Target, a bacterial DUF4160 domain-containing protein (possibly one domain of it): MAKVLREQGFRAVVYPNDHRPAHVHVIEAESEAVFDLHCPGGPPALRENYGFSRQDLRKIETILSRQITDICERWRAIHGAA

Starting antibody Fv: VH: EVQLVESGGGLVQPGGSLRLSCATSGYTSNIIYTHWVRQAPGKGLEWVASIDTYDGETNYNQRFKGRFTISLDKSKRTAYLQMNSLRAEDTAVYYCASEDADGNSYWGQGTLVTVSS VL: DIQMTQSPSSLSASVGDRVTITCRASQSISLIRGKLLHWYQQKPGKAPKVLISYADKLQSGVPSRFSGSGSGTDFTLTISSLQPEDFATYYCQHDDAELWTFGQGTKVEIK

Modelled complex:
């Protein structure tokens, strides 16, 4: 799997052989969330949450939104068009 | 078929330096990471470092921080491991390994580094 | 960092036996889509070879007698009917997209 972002202790990763639509897994310690990216311009949307607080999810959304163009380009480089 | 070939191993004195190379040949859709992994004689596998082929970001096993440097020359499809201040305990076979976008893993056959007076 | 502990360190078994190797992570490594745990086989003088990815995904070309299971901190590699070519050392490995961590290995010897 490929790390596409690390910020404020959060890691966003992309799995190999993953299916569309474009998404990332966000991990910190034992918590995990899945966000649909809605490439190319977002907005990222929460799909699943395991263990993150509402405050953490808002931070994650902000981080992903700010970097959405770069994240979507990395998704395309890995898997092709979203 | 993807092939990885390590080179640059050999005998070196303690305190010396050595640069290993990992050349990639064959077709692949997208190599994402290249890693170095070592194995001392009769011992287990120990991860050394990785490099992200997209942005050049590096990660290191803390045991080697400051002594070993991983790098990549995309035009030559070759990764490098620069090893400085070598010690007897750095004696090992050094493997390179790569991961692609389809989840495939590729390993070279290793190059032996011997650190001895 | 997460430590990976394998058990047993070595074992001796006969052809046809069912062999089980365990790997314990120092903290949970399970994720929604998979477990960040891979299994490798290494024969003497050869490079390691990936057998199983994400705890239970058998790699292409690997015989079906190999299987993996587990979640959280506890993971298992099983060889359902040991063959002479399975004499090797087996490693578990954690991949968190930044660091790799190997278990210490389990040597499987044929009686």
């Amino acid at each position: 799997m490929a790390k596409v972002l690390r910020e404020q202790g959060f890691r966003a990763v992309v799995y190999p052989n993953d299916h569309r639509p474009a998404h990332v897994h966000v991990i910190e310690a034992e918590s995990e969330a899945v966000f649909d990216l809605h490439c190319p311009g977002g907005p990222p949307a929460l799909r699943e949450n395991y263990g993150f607080s509402r405050q953490d999810l808002r931070k994650i959304e902000t981080i992903l939104s700010r970097q959405i163009t770069d994240i979507c380009e990395r998704w395309r480089a890995i898997h092709g068009a979203a | 078929e993807v092939q990885l070939v390590e080179s640059g191993g050999g005998l070196v004195q303690p305190g010396g330096s050595l640069r290993l190379s990992c050349a990639t040949s064959g077709y692949t859709s997208n190599i994402i990471y290249t890693h170095w992994v070592r194995q001392a004689p009769g011992k287990g596998l120990e991860w050394v470092a990785s490099i992200d082929t997209y942005d050049g970001e590096t990660n290191y096993n803390q045991r080697f921080k400051g002594r070993f440097t991983i790098s990549l020359d995309k035009s030559k499809r070759t990764a490098y491991l620069q090893m400085n201040s070598l010690r007897a305990e750095d004696t090992a076979v050094y493997y390179c390994a790569s991961e692609d976008a389809d989840g495939n893993s590729y390993w070279g056959q290793g190059t032996l580094v011997t650190v001895s007076s | 960092d997460i430590q990976m502990t394998q058990s047993p360190s070595s074992l001796s078994a006969s052809v046809g036996d069912r062999v089980t190797i365990t790997c314990r992570a120092s903290q949970s490594i399970s994720l929604i889509r998979g477990k960040l745990l891979h299994w490798y086989q290494q024969k003497p003088g050869k490079a390691p070879k990936v057998l199983i990815s994400y705890a239970d995904k058998l790699q292409s070309g690997v015989p079906s007698r190999f299987s993996g299971s587990g979640s959280g901190t506890d993971f298992t590699l099983t060889i359902s009917s040991l063959q002479p070519e399975d004499f090797a050392t087996y490693y578990c490995q954690h991949d968190d997209a930044e660091l790799w961590t190997f278990g210490q290995g389990t040597k499987v010897e044929i009686k």

The site ran from the target's N-terminus (Met1 to Lys3) across a loop at Tyr15 to Asn17 and strands bearing Arg6, Arg11, Ile27, Glu32 and Tyr50, and took in a helix carrying Arg74, Ala77 and Ile78. VH faced the helix, VL faced most of those strands, and both met the N-terminus. Antibody residues are marked VH or VL and numbered sequentially along each chain, without an antibody numbering scheme.

All structures and outcomes here were computed from models of the interface, and none was measured. Each trial was built on the parent, meaning the best design up to that point, and compared with it.

## Trial 1: VH 32 and VL 31

The variant combining VH p.Ile32Ala and VL p.Leu31His was predicted to bind more weakly than the parent, and was dropped. VH Ile32 in CDR-H1 had rested against target Ala2, and VL Leu31 in CDR-L1 against target Ile27 and Glu32. Alanine offers less nonpolar surface and histidine is more polar, so either could have loosened the packing. The variant could not be placed reliably, and the two effects could not be separated.

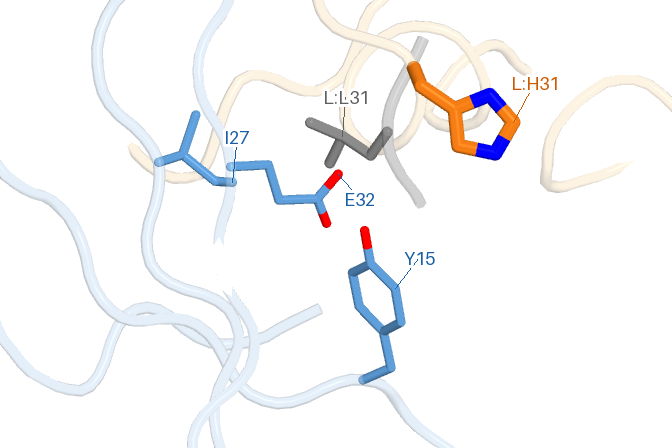
VL p.Leu31His, laid onto the parent's pose near target Tyr15, Ile27 and Glu32, with the old side chain gray, the new one orange and target residues blue. Here and below, any dashes link polar atoms that lie close in one sampled model; the text goes by what most predictions agree on, which may be fewer bonds.

## Trial 2: VH 33

VH p.Tyr33Phe was predicted to bind the target far less tightly than the parent. Tyr33 in CDR-H1 had lain against target Ala2 and hydrogen-bonded to the backbone of target Lys3. Phenylalanine keeps the ring but lacks the hydroxyl, so an uncompensated loss of that bond was a plausible cause. No dependable pose emerged to confirm it.

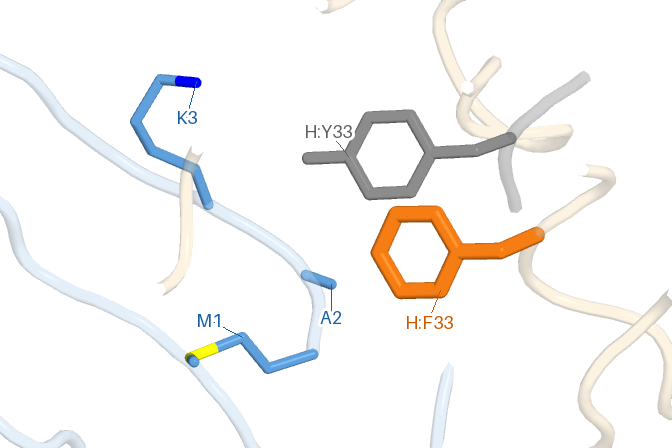
VH p.Tyr33Phe beside target Met1, Ala2 and Lys3.

## Trial 3: VH 32 and VH 33

Applied together, VH p.Ile32Ser and VH p.Tyr33Trp strongly disfavored predicted binding. Both original residues had touched target Ala2. Serine is small and polar, while tryptophan is bulkier than tyrosine and cannot put a donor where the hydroxyl had reached the target Lys3 backbone. The pose was uncertain, and neither replacement could be blamed alone.

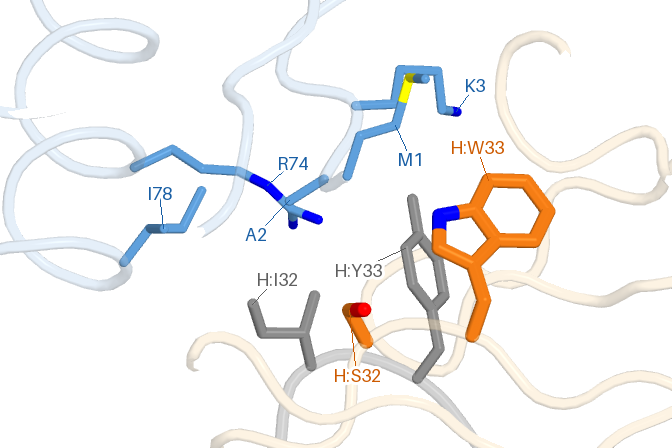
VH p.Tyr33Trp and VH p.Ile32Ser with target Met1, Ala2, Lys3, Arg74 and Ile78.

## Trial 4: VH 101

The modelled interaction suffered with VH p.Ala101Thr. Ala101 in CDR-H3 had set its methyl group against target Ile78. Threonine branches close to the backbone and may have been too large for the space, although the variant's placement was too uncertain to show this.

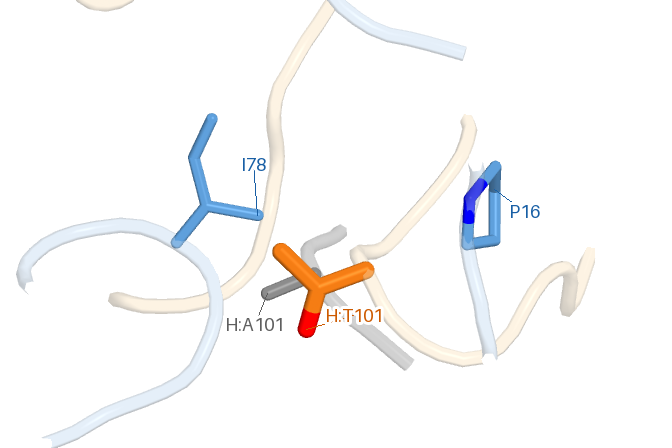
VH p.Ala101Thr near target Pro16 and Ile78.

## Trial 5: VL 31

With VL p.Leu31Ala, predicted binding weakened. Leucine had reached target Ile27 and Glu32, and a lone methyl group probably fell short of them. There was no trustworthy pose, but the result indicated that changing VL 31 could be costly without any change in VH.

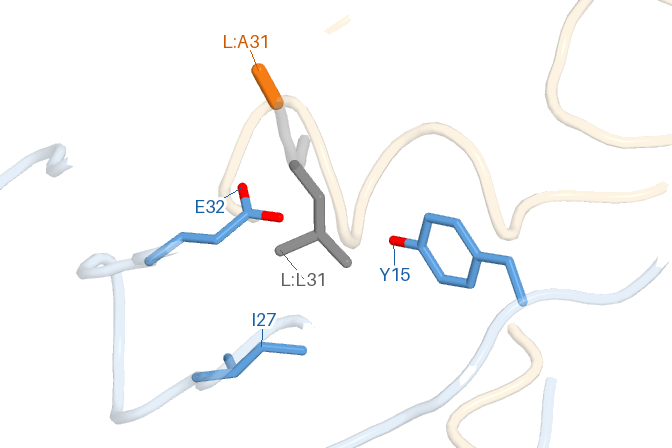
VL p.Leu31Ala, laid onto the parent's pose, with target Tyr15, Ile27 and Glu32.

## Trial 6: VH 33

The VH p.Tyr33Asp variant and the parent were predicted to bind about equally, so the parent was kept. Aspartate gave up tyrosine's contacts with target Ala2 and Lys3 and only grazed target Met1.

The surroundings rearranged. VH Asp55 formed a salt bridge with target Lys3, VH Glu57 settled against the same lysine, and VH Glu99 hydrogen-bonded to the target Met1 backbone. Lost were the bond from VH Asn30 to the target Ala77 backbone, the contact of VL Ala97 with target Met1, and the salt bridge from VL Glu98 to target Lys3. The gains apparently offset the losses, suggesting that tyrosine was dispensable if other polar contacts took over.

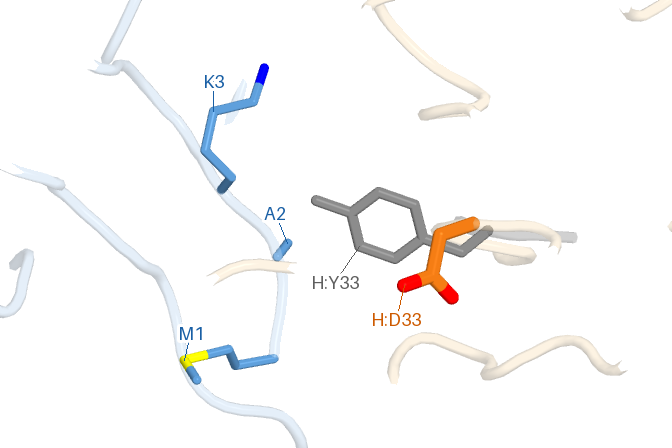
VH p.Tyr33Asp next to target Met1, Ala2 and Lys3.

## Trial 7: VL 28 and VL 97

Carrying both VL p.Ser28Thr and VL p.Ala97Glu, the binder was expected to hold the target much less tightly than the parent. Ser28 in CDR-L1 had touched target Glu30, and Ala97 in CDR-L3 had touched target Met1. Glutamate put a longer, charged side chain at a nonpolar contact, and threonine added a branch. Either might have interfered, and the model gave no firm pose to distinguish them.

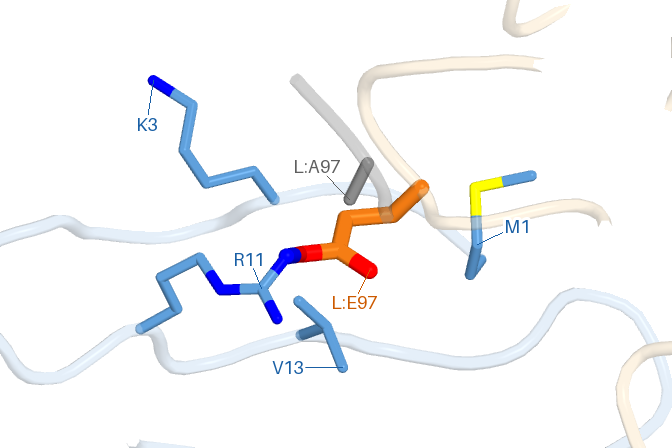
VL p.Ala97Glu with target Met1, Lys3, Arg11 and Val13.

## Trial 8: VH 33

Applied to the parent, VH p.Tyr33Leu disfavored binding in the prediction. Leucine could in principle cover target Ala2, but its side chain cannot hydrogen-bond to the target Lys3 backbone. Its actual contacts were unresolved. With phenylalanine also scoring poorly and aspartate tolerated, nonpolar bulk alone seemed insufficient here.

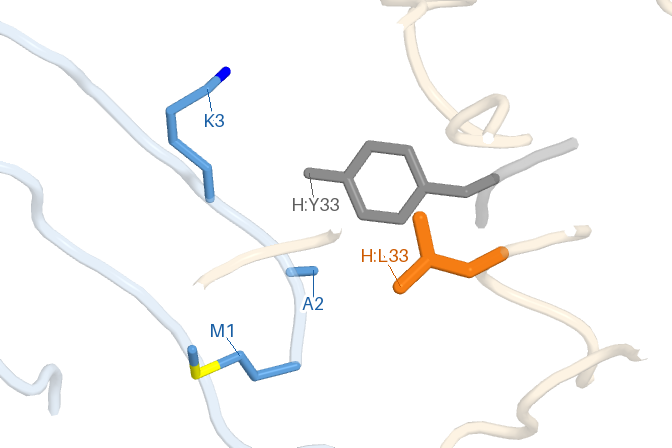
VH p.Tyr33Leu facing target Met1, Ala2 and Lys3.

## Trial 9: VL 31

The computed interaction between the target and the VL p.Leu31Lys variant suffered. A positive charge might seem to suit target Glu32, but leucine had also covered the nonpolar target Ile27. No reliable pose was obtained. Together with the alanine result, this suggested that hydrophobic packing mattered more here than a possible salt bridge.

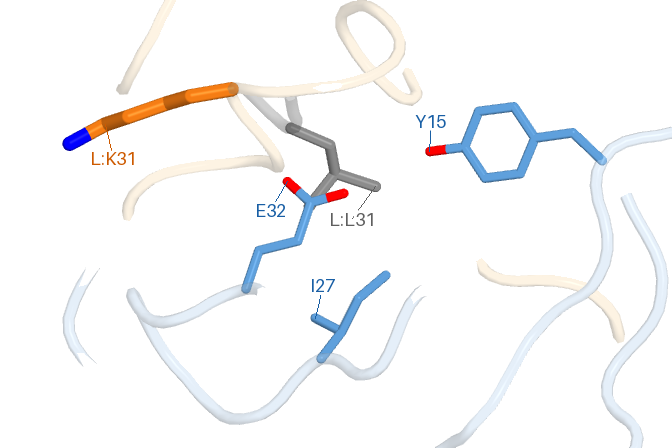
VL p.Leu31Lys near target Tyr15, Ile27 and Glu32.

## Trial 10: VH 54

With VH p.Tyr54Ile, predicted binding improved, and the variant became the parent. Tyr54 in CDR-H2 had lain on target Arg74 and Ala77. Isoleucine kept Ala77 and exchanged Arg74 for Ile78, so its compact, branched shape seemed to fit the nonpolar face of the helix. Farther away, VL Asp96 gained a salt bridge and a backbone hydrogen bond with target Arg6, and VL Ala97 met target Ala2. These may have contributed too.

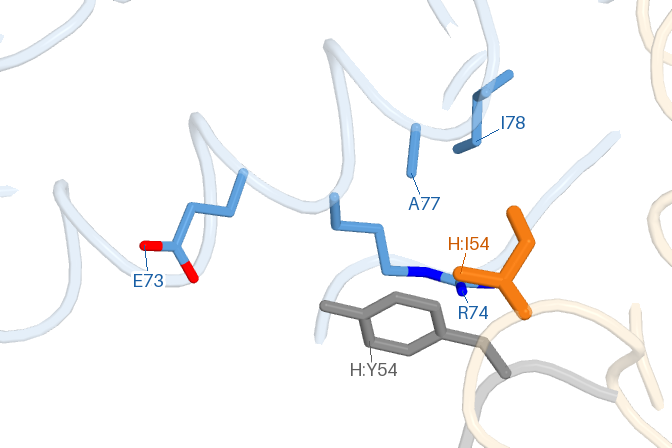
VH p.Tyr54Ile with target Glu73, Arg74, Ala77 and Ile78.

## Trial 11: VH 103 and VL 32

Against the new parent, the variant with VH p.Gly103Gln and VL p.Ile32Val was modelled as the weaker binder. Gly103 in CDR-H3 had only brushed target Pro16, whereas glutamine pressed against it and hydrogen-bonded to target Asn17. In CDR-L1, valine kept isoleucine's contact with target Tyr50 but lost both the packing and the backbone hydrogen bond with target Glu32. That loss may have outweighed the gain, though neither replacement was tested alone.

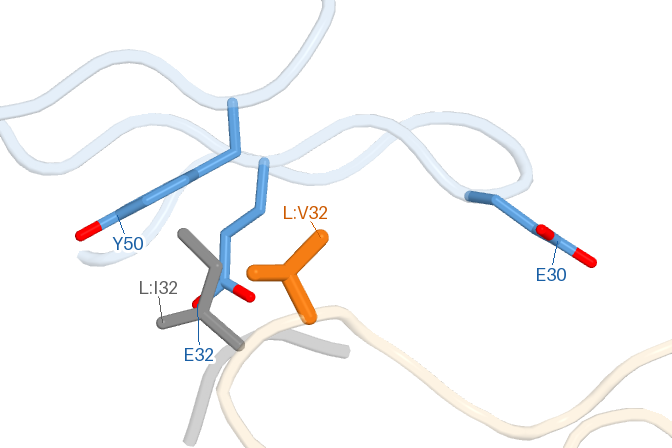
VL p.Ile32Val beside target Glu30, Glu32 and Tyr50.

## Trial 12: VH 54

The VH p.Ile54Leu variant was predicted to bind far less tightly than the parent. The two residues have the same size and similar hydrophobicity, but leucine branches one carbon farther out. The fit against target Ala77 and Ile78 therefore probably depended on shape. Without a credible pose, the size of the drop remained unexplained.

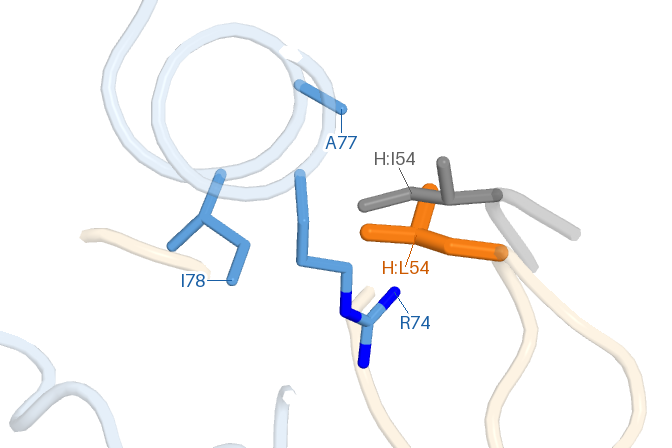
VH p.Ile54Leu with target Arg74, Ala77 and Ile78.

## Trial 13: VH 101

VH p.Ala101Val disfavored computed binding. In this parent, alanine touched target Ile78 and made a backbone-to-backbone hydrogen bond with target Asn17. Valine kept the first contact but lost the bond, and VH Ile32 lost its own contact with target Ile78. As with threonine, a branched side chain seemed to crowd this position.

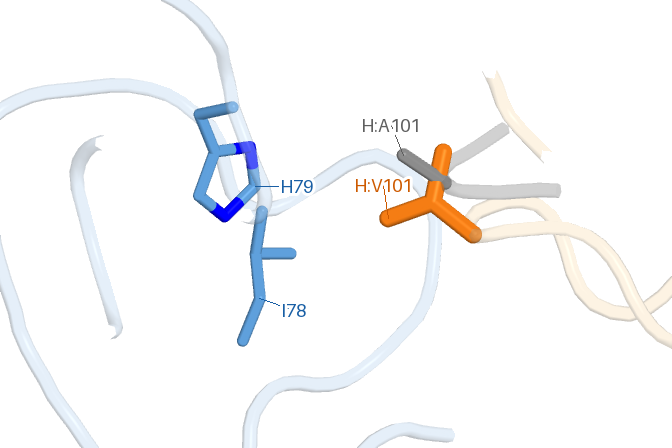
VH p.Ala101Val near target Ile78 and His79.

## Trial 14: VL 34

The predicted interaction benefited from VL p.Gly34Leu, which was carried forward. Gly34 in CDR-L1 had made no consistent contact with the target. Leucine nestled against target Met1, Tyr15 and Pro16, apparently covering an unused hydrophobic patch.

VL Asp96 shifted its backbone hydrogen bond from target Arg6 to Arg11. VL Ser28 left target Glu30, and VL Ile32 lost its backbone bond to target Glu32, so that bond was evidently not essential.

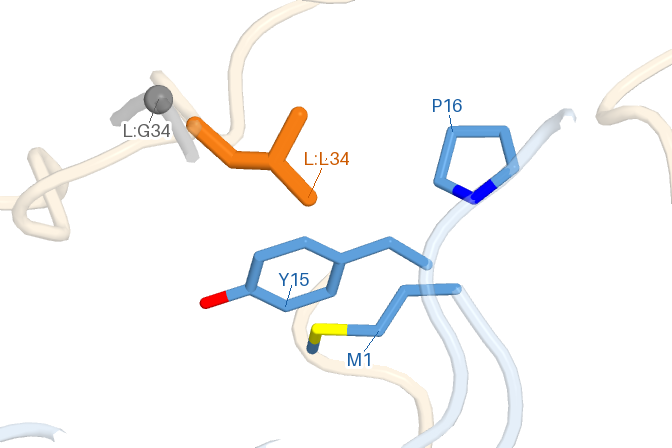
VL p.Gly34Leu with target Met1, Tyr15 and Pro16.

## Trial 15: VH 103 and VL 34

With VH p.Gly103Tyr and VL p.Leu34Gln, predicted binding weakened sharply. Tyrosine found no lasting contact where glycine had skimmed target Pro16. Glutamine kept target Tyr15 but lost Met1 and Pro16, as might be expected of a polar amide on a nonpolar patch. VL Ala97 gained a contact with target Lys3. The lost packing was a likely cause, but the tyrosine could also have contributed.

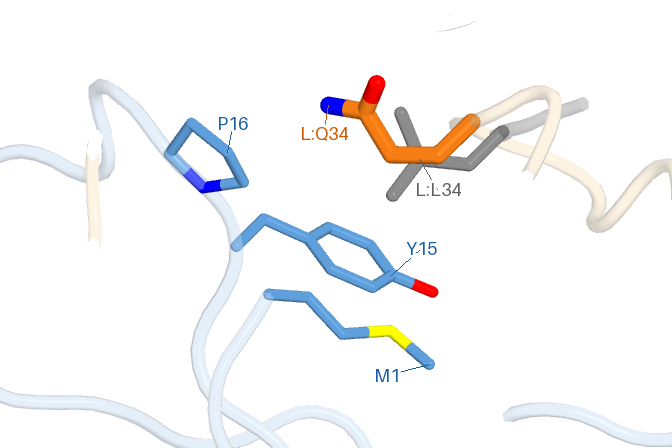
VL p.Leu34Gln beside target Met1, Tyr15 and Pro16.

## Trial 16: VH 32 and VL 32

The variant with VH p.Ile32Val and VL p.Ile32Arg was predicted to bind more tightly than the parent, and replaced it. VH Val32 touched target Ala2 and Ile78, where the parent's isoleucine had touched only Ile78. VL Arg32 preserved the packing on target Glu32 and Tyr50. Its charge may have suited that acidic area, although it showed no salt bridge itself.

VH Ala101 gained a backbone-to-backbone hydrogen bond with target Met1, and VL Asp96 traded its backbone bond to target Arg11 for a salt bridge. VL Arg33 lost its packing on target Tyr15, as did VL Glu98 on target Lys3. The gain could not be assigned to either replacement alone.

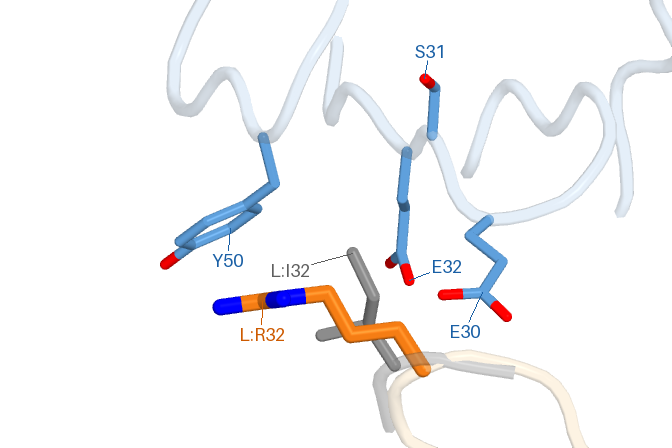
VL p.Ile32Arg with target Glu30, Ser31, Glu32 and Tyr50.

## Final design

The best design carried VH p.Ile32Val, VH p.Tyr54Ile, VL p.Ile32Arg and VL p.Gly34Leu. It was predicted to bind far better than the starting Fv, and its interface was modelled with confidence.

Final sequence: VH: EVQLVESGGGLVQPGGSLRLSCATSGYTSNIVYTHWVRQAPGKGLEWVASIDTIDGETNYNQRFKGRFTISLDKSKRTAYLQMNSLRAEDTAVYYCASEDADGNSYWGQGTLVTVSS VL: DIQMTQSPSSLSASVGDRVTITCRASQSISLRRLKLLHWYQQKPGKAPKVLISYADKLQSGVPSRFSGSGSGTDFTLTISSLQPEDFATYYCQHDDAELWTFGQGTKVEIK

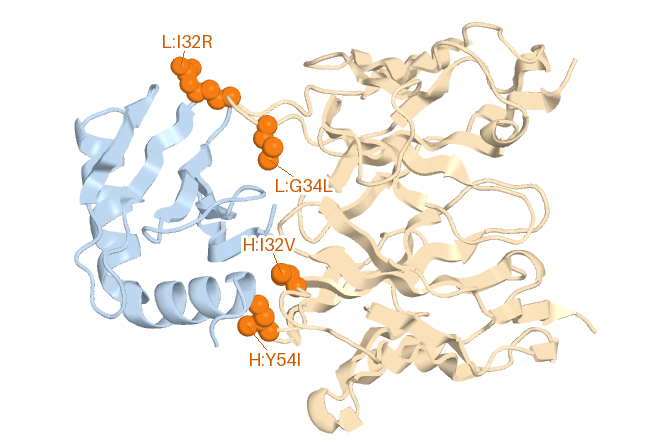
The whole final complex, with the target pale blue, the binder pale orange and side chains that differ from the start as orange spheres.

## What the predictions favored

The predictions favored closely fitted aliphatic side chains on the target's nonpolar patches: VH Ile54 on Ala77 and Ile78, VL Leu34 on Met1, Tyr15 and Pro16, and VL Leu31 on Ile27. VH 101 did best as a small alanine. VH 33 favored tyrosine, bonded to the target Lys3 backbone, with aspartate a comparable alternative. VH Val32 and VL Arg32 were supported only as a pair.

Complementary charges surrounded this packing in the final model. VH Asp52 and Asp55 paired with target Arg74, VH Glu57 with target Lys3, VL Asp96 with target Arg11, VL Glu98 with target Arg6, and VL Arg33 with target Glu32 and Glu48. None of these antibody positions was varied, so their individual value was untested.

The predictions argued against leucine at VH 54, phenylalanine or leucine at VH 33, branched residues at VH 101, and alanine or lysine at VL 31. Paired trials gave less certain warnings against alanine or serine at VH 32, large residues at VH 103, glutamine at VL 34 and glutamate at VL 97.